The target is a DUF6950 family protein from Stappiaceae.

Target sequence: MNLENWLRQQGAAPCVLGVSDCSLTLADWAVHCGYPDGAAHLRGTYATEAEMYKKINSYGDLVGVVEVCANHAGCAPTNQRAVGVIAVIGSPTNVRRQWGAIWNGGAWMVRLHTGFEAVAAHSLKMWKVL

Starting minibinder: NILKNYLGSFLLQDAFIKGDKEVSKKFLQNEELLEEFWDEFDKIVEEEDDLEKIKEKAEKLLEEFKKRIKQ

Backbone model:
Amino acid sequence: MNLENWLRQQGAAPCVLGVSDCSLTLADWAVHCGYPDGAAHLRGTYATEAEMYKKINSYGDLVGVVEVCANHAGCAPTNQRAVGVIAVIGSPTNVRRQWGAIWNGGAWMVRLHTGFEAVAAHSLKMWKVL
Amino acid sequence: NILKNYLGSFLLQDAFIKGDKEVSKKFLQNEELLEEFWDEFDKIVEEEDDLEKIKEKAEKLLEEFKKRIKQ
Repeated sequence: MNLENWLRQQGAAPCVLGVSDCSLTLADWAVHCGYPDGAAHLRGTYATEAEMYKKINSYGDLVGVVEVCANHAGCAPTNQRAVGVIAVIGSPTNVRRQWGAIWNGGAWMVRLHTGFEAVAAHSLKMWKVL
Repeated sequence: NILKNYLGSFLLQDAFIKGDKEVSKKFLQNEELLEEFWDEFDKIVEEEDDLEKIKEKAEKLLEEFKKRIKQ
């Protein structure tokens, strides 16, 4: 299944905190591409938004969370945007302005409750999955 | 503060859900306008300790920024 179809299907699926959500969707994409589940240590460890943010803060910020997940999965860091690349986008200094995203070839796609939407922000760190 | 971190994520989703969806999509895709919005939001968070006041000011701010897109 190509990225475009995957984004549509995943964006239509239930967003369930701690199972498959706005952040865990990056690991779900890597698993779809054939990687081990780098976020296995996170699944089932939070169920509320407050618990989710406490978890993120314990890693410093979202970049810290995704770095650990990418290391577990074996997803190499990259400096090049390519279709399927996963990233954390937003502010390097304001953790309130950080989001997980997947590059669709033209934009960073962020999973919202209503599906994936294009959000303009700078990438902070990127990992290759294709 | 955990709740303040949540307000940032909520405002991103709120921008898409409320109002004209085409305006909201344009807002989310305008990097300069988004960065300007977030800088103003940070000033509100720094100046206010009352979460209800922060929410009120942030929602007003969001609506003003969306108006700039409608032209």

Every structure and effect here is a computed prediction, with nothing measured in a lab.

## Step 1

The starting binder has no reliable placement on the target, so its contacts are unknown. What does Q13->F + E31->D do, with an aromatic ring in helix 1 and a shorter acid in helix 3?

Result: The variant ranks worse. It also lacks a reliable placement, so contacts cannot explain why.

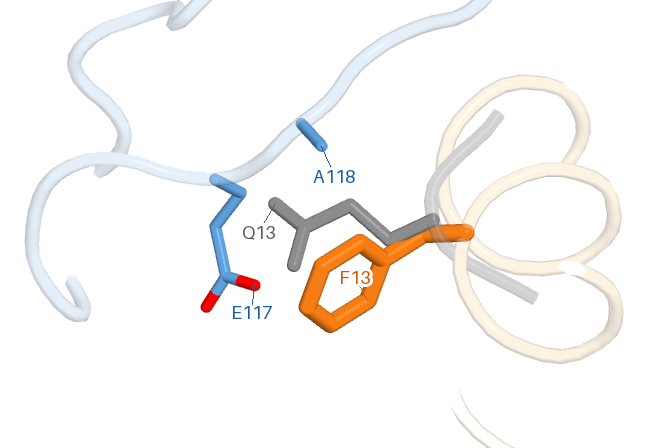
Q13->F, with the old side chain gray, the new one orange, and target E117 and A118 blue. These views use one predicted model apiece and draw its polar contacts as dashes; the description keeps to bonds found in a majority of the models.

## Step 2

How does the starting binder respond to Q13->R + L28->N, which adds a positive charge and makes a helix 2 position polar?

Result: This pair is expected to hurt, and the binding geometry stays unresolved.

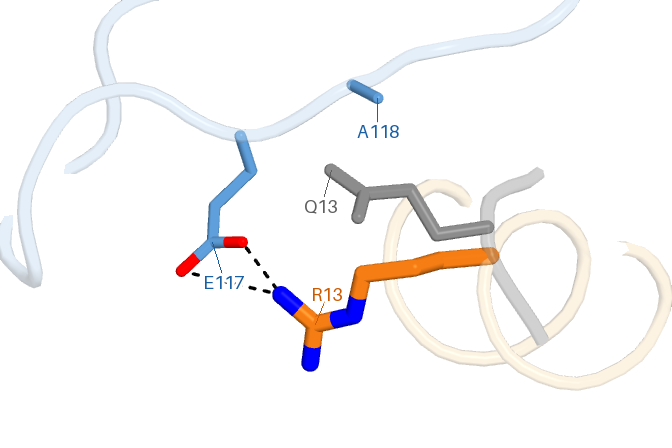
Q13->R with target E117 and A118.

## Step 3

What about reshaping or trimming hydrophobic side chains in three helices, through L12->I + L28->V + V45->A?

Result: This is a poorer predicted binder than the start, with no trustworthy contacts to interpret.

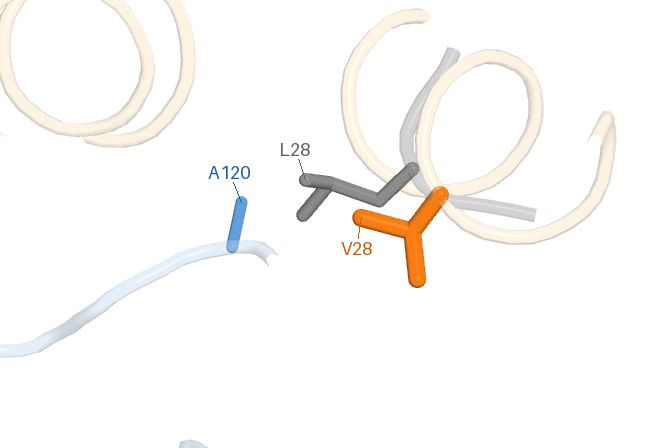
L28->V with target A120.

## Step 4

L12->R + K25->M + L34->V + E35->R redistributes charge and leaves the binder more positive. Does that help or hurt?

Result: The swaps are expected to reduce affinity, and the placement remains uncertain.

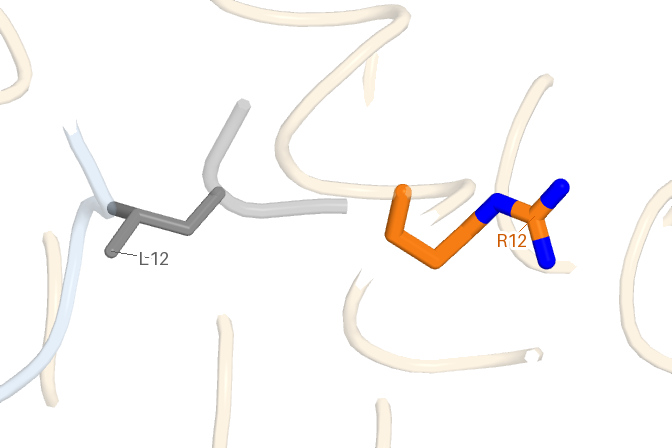
L12->R, with no target residue near enough to draw.

## Step 5

What follows from K4->N + Q13->M + I17->R, which moves a positive charge along helix 1 and makes position 13 hydrophobic?

Result: It ranks worse, again without a defined interface. The start remains the best design so far.

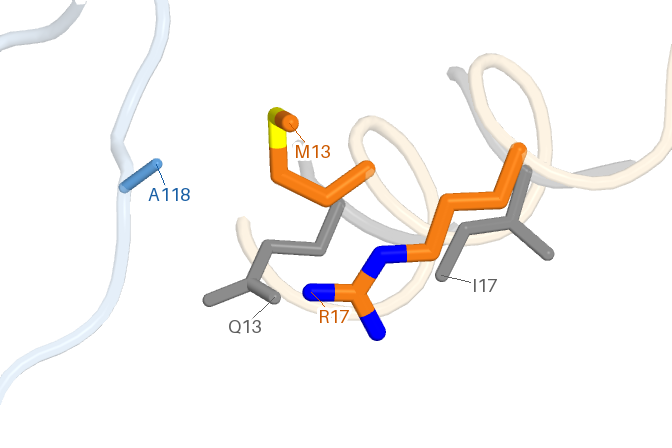
Q13->M + I17->R with target A118.

## Step 6

K4->H + Q13->N + W38->F replaces a lysine, shortens an amide and shrinks a ring in helix 3, all at sites with unknown contacts. How does it compare?

Result: It is predicted to improve binding and is carried forward. A defined interface appears. Binder N13 rests against target L112 and H113 and hydrogen bonds to the H113 backbone. Binder F38 lies against target R97 and W99, while H4 only grazes target R96.

The short amide may suit that loop backbone better than glutamine, phenylalanine, arginine or methionine, though no swap at position 13 is tested alone.

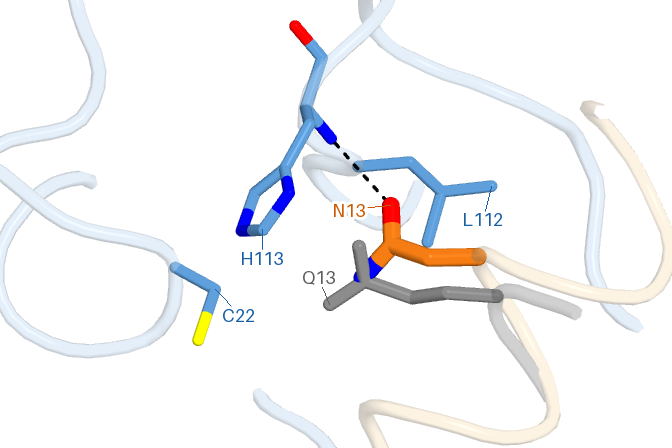
Q13->N with target C22, L112 and H113.

## Step 7

Binder N5 touches target Y53 and makes a backbone hydrogen bond to it, and K25 meets target E117. Binder I2 and F16 have no lasting partners. What does I2->H + N5->Q + F16->M + K25->R do?

Result: The set is expected to enhance affinity and is kept. H2 now meets target A50 and Y53, while Q5 stays against Y53 without the backbone bond. M16 reaches target L112 and E117, R25 adds a salt bridge to E117, and binder L12 gains contact with target L112. Broader coverage probably contributes, but no single swap can claim the credit.

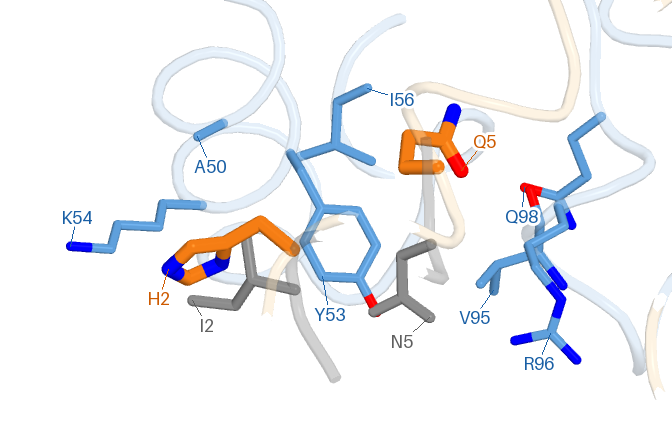
I2->H + N5->Q with target residues including A50, Y53 and R96.

## Step 8

Binder Q5 leans on target Y53, and E31 touches target A120 and H122, hydrogen bonding to the latter. How does Q5->T + E31->L fare?

Result: It ranks far worse and loses its reliable placement. Leucine cannot supply the side-chain hydrogen bond, and threonine is shorter and less suited to helices than glutamine. Either could matter.

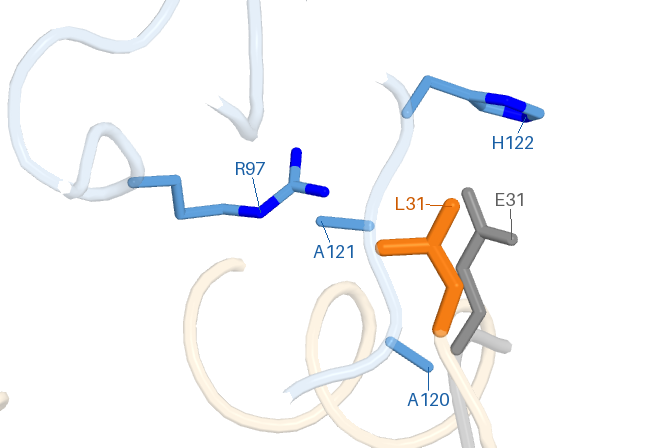
E31->L with target R97, A120, A121 and H122.

## Step 9

Binder H4 hydrogen bonds to target R96, and F38 sits against target R97 and W99. Q5 and E31 still meet target Y53 and H122, respectively. What happens with H4->A + Q5->N + E31->Q + F38->Y?

Result: Predicted binding is greatly impaired, and the interface becomes uncertain. Alanine gives up a hydrogen-bonding side chain, while the other swaps, though conservative, alter reach, charge and polarity. These disturbances may add up.

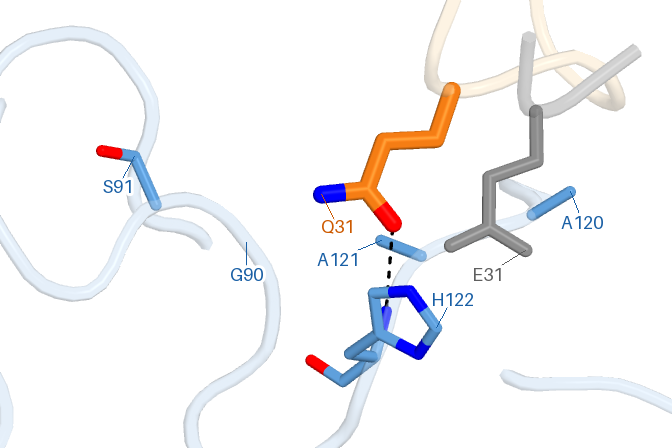
E31->Q with target residues including S91, A120 and H122.

## Step 10

Binder Y6 touches target E49, L12 covers target W99 and L112, Q29 meets target A118, and E35 meets target R97. What is the effect of Y6->F + L12->N + Q29->Y + E35->S?

Result: This is a much poorer predicted binder, with no dependable placement. Putting polar asparagine against two hydrophobic target residues is one plausible cause.

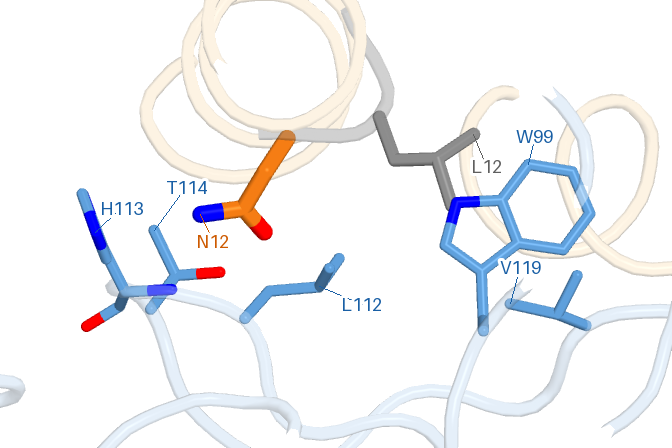
L12->N with target residues including W99 and L112.

## Step 11

Binder Q5, Y6 and E35 contact target Y53, E49 and R97, respectively, while L34 brushes target V119 and A120. Where does Q5->V + Y6->F + L34->G + E35->D rank?

Result: It ranks far worse, and its contacts cannot be assigned. Valine, glycine and aspartate all favor helices less than the residues they replace, so the binder's fold may suffer.

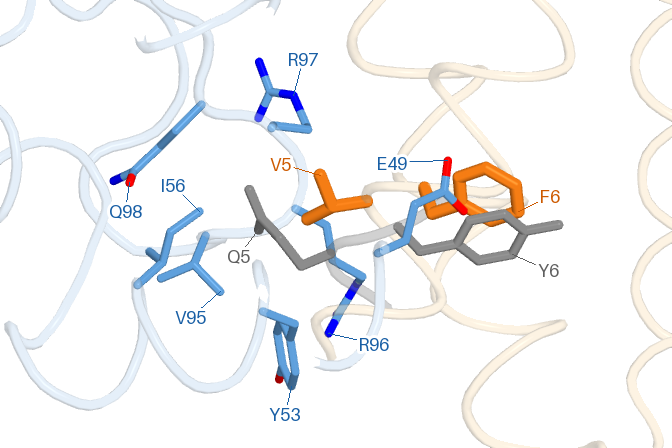
Q5->V + Y6->F with target residues including E49 and Y53.

## Step 12

Binder H2 contacts target A50 and Y53, M16 contacts target L112 and E117, and F38 contacts target R97 and W99. What comes of H2->F + M16->V + F38->W?

Result: The swaps are expected to hurt. V16 and W38 keep the same partners, but F2 finds no steady one. The binder shifts, bringing I17 against target T114 and breaking the salt bridge from binder D42 to target R96. The lost contacts probably outweigh the new one.

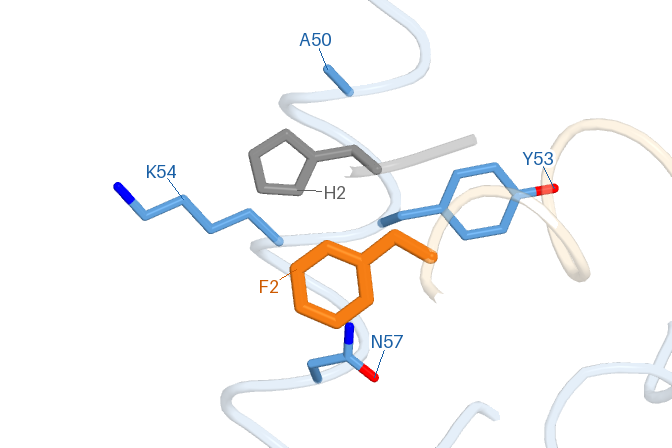
H2->F with target A50, Y53, K54 and N57.

## Step 13

Binder H2 and F38 have those same starting contacts, Q29 touches target A118, and loop residue N30 skims target A120. How does H2->Y + Q29->V + N30->L + F38->Y compare?

Result: It is expected to reduce affinity sharply, and no reliable interface remains. Both variants carrying Y38 fare badly, so its hydroxyl may fit poorly, although the accompanying swaps could be responsible.

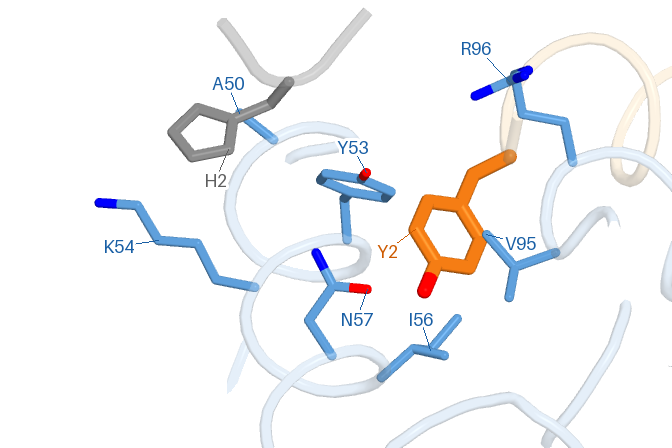
H2->Y with target residues including A50, Y53 and N57.

## Step 14

Binder H2 meets target A50 and Y53, and G8 lightly touches target R96 and W99. R25 pairs with target E117, while D42 pairs with target R96 and hydrogen bonds to target N94. What does H2->F + G8->A + R25->N + D42->E do?

Result: The variant ranks far worse and cannot be placed reliably. Crowding at position 8, disturbed charge pairs or the loss of histidine might each contribute. The step 7 binder remains the best design so far.

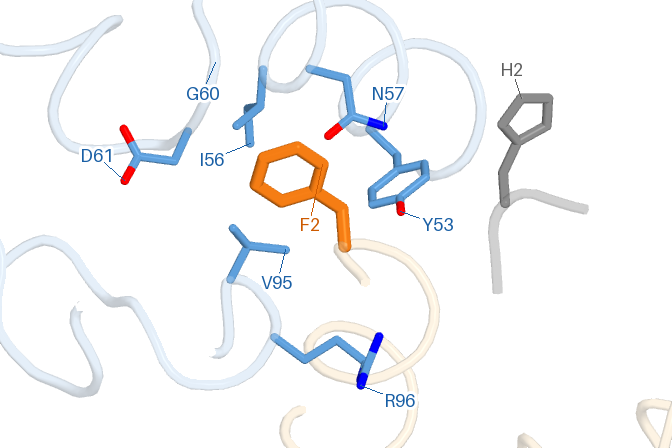
H2->F with target residues including Y53, I56 and N57.

## Step 15

Binder I17 only grazes target T114, and E32 has no steady partner. What happens with I17->E + E32->K?

Result: The pair is expected to help, and both swaps are retained. E17 hydrogen bonds to target H113, while K32 makes no lasting contact. The new polar bond is the likelier explanation, though it is not tested separately.

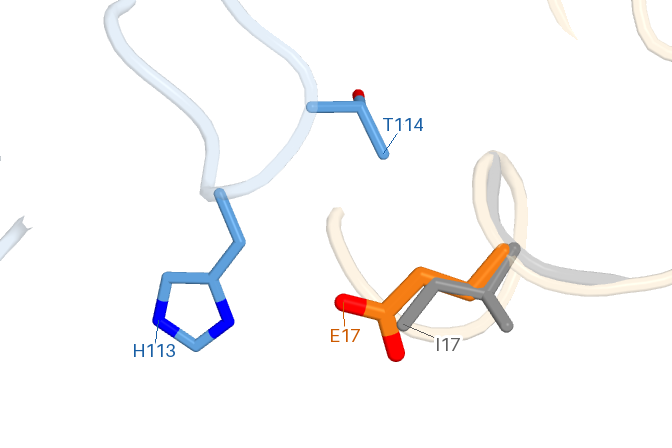
I17->E with target H113 and T114.

## Step 16

Binder L11 in helix 1, and A58 and K67 in helix 4, make no consistent target contact. How does L11->A + A58->V + K67->E fare?

Result: It ranks better and is carried forward. The new residues also lack steady partners, so contacts do not explain the gain. Internal packing or overall charge may play a part.

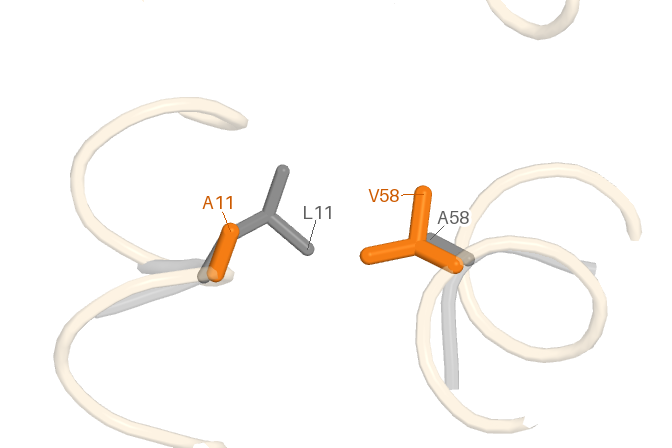
L11->A + A58->V, with no target residue near enough to draw.

## Step 17

Binder M16 lies against target L112 and E117. What does a small polar side chain do here, in M16->S?

Result: This single swap is predicted to improve binding and is kept. S16 touches target T114 and hydrogen bonds to it. Elsewhere, binder S9 gains a hydrogen bond to target W99, and H2 regains contacts with target A50 and Y53 that had lapsed. Binder Q5 leaves target V95, and R25 loses its contact and salt bridge with target E117.

Serine may suit the polar threonine better than phenylalanine, methionine or valine, and its small size may let helix 1 settle differently.

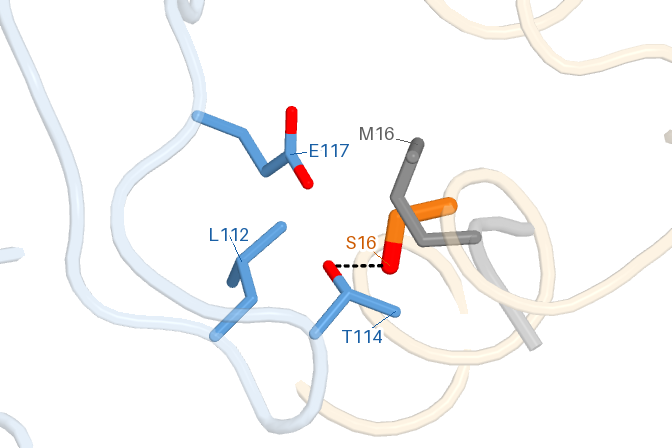
M16->S with target L112, T114 and E117.

## The resulting design

The step 17 binder is the best overall. It combines steps 6, 7, 15, 16 and 17, ranks far better than the start, and has a confidently predicted interface.

Final sequence: NHLHQYLGSFALNDASEKGDKEVSRKFLQNEKLLEEFFDEFDKIVEEEDDLEKIKEKVEKLLEEFKERIKQ

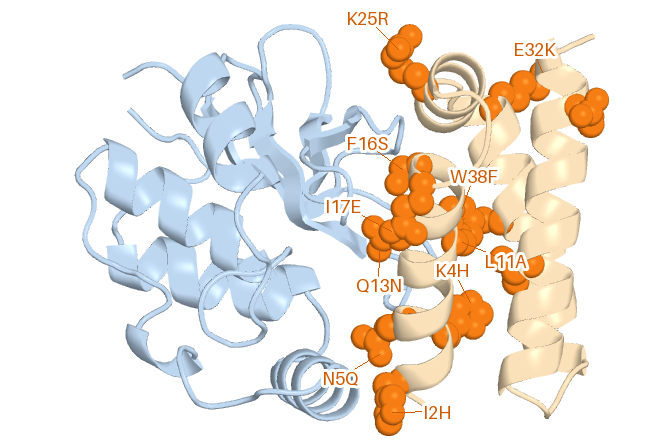
The whole complex, with the target pale blue, the binder pale orange, and side chains that differ from the start as orange spheres.

## What this target wants

The predictions favor an interface carried mainly by binder helix 1. H2, Q5 and Y6 gather around target Y53, with Q5 hydrogen bonding to target N57. Small, polar S9 bonds to target Y53 and W99, and hydrophobic L12 covers target W99 and L112. Polar N13, S16 and E17 supply hydrogen bonds to the target's H113 and T114 loop. Only S16 has the support of an isolated swap.

Beyond that helix, the modelled binder sets F38 against target R97 and W99 and pairs acidic D42 with target R97. Binder L28 bonds backbone to backbone with target A120, while Q29 and E31 rest on target A118 and A120, respectively.

The predictions disfavor combinations with phenylalanine or tyrosine at binder position 2, shorter side chains at 5, polar residues at 12, tyrosine or tryptophan at 38, or glycine within helix 3. Each of these comes with other swaps, so treat the warnings as tentative.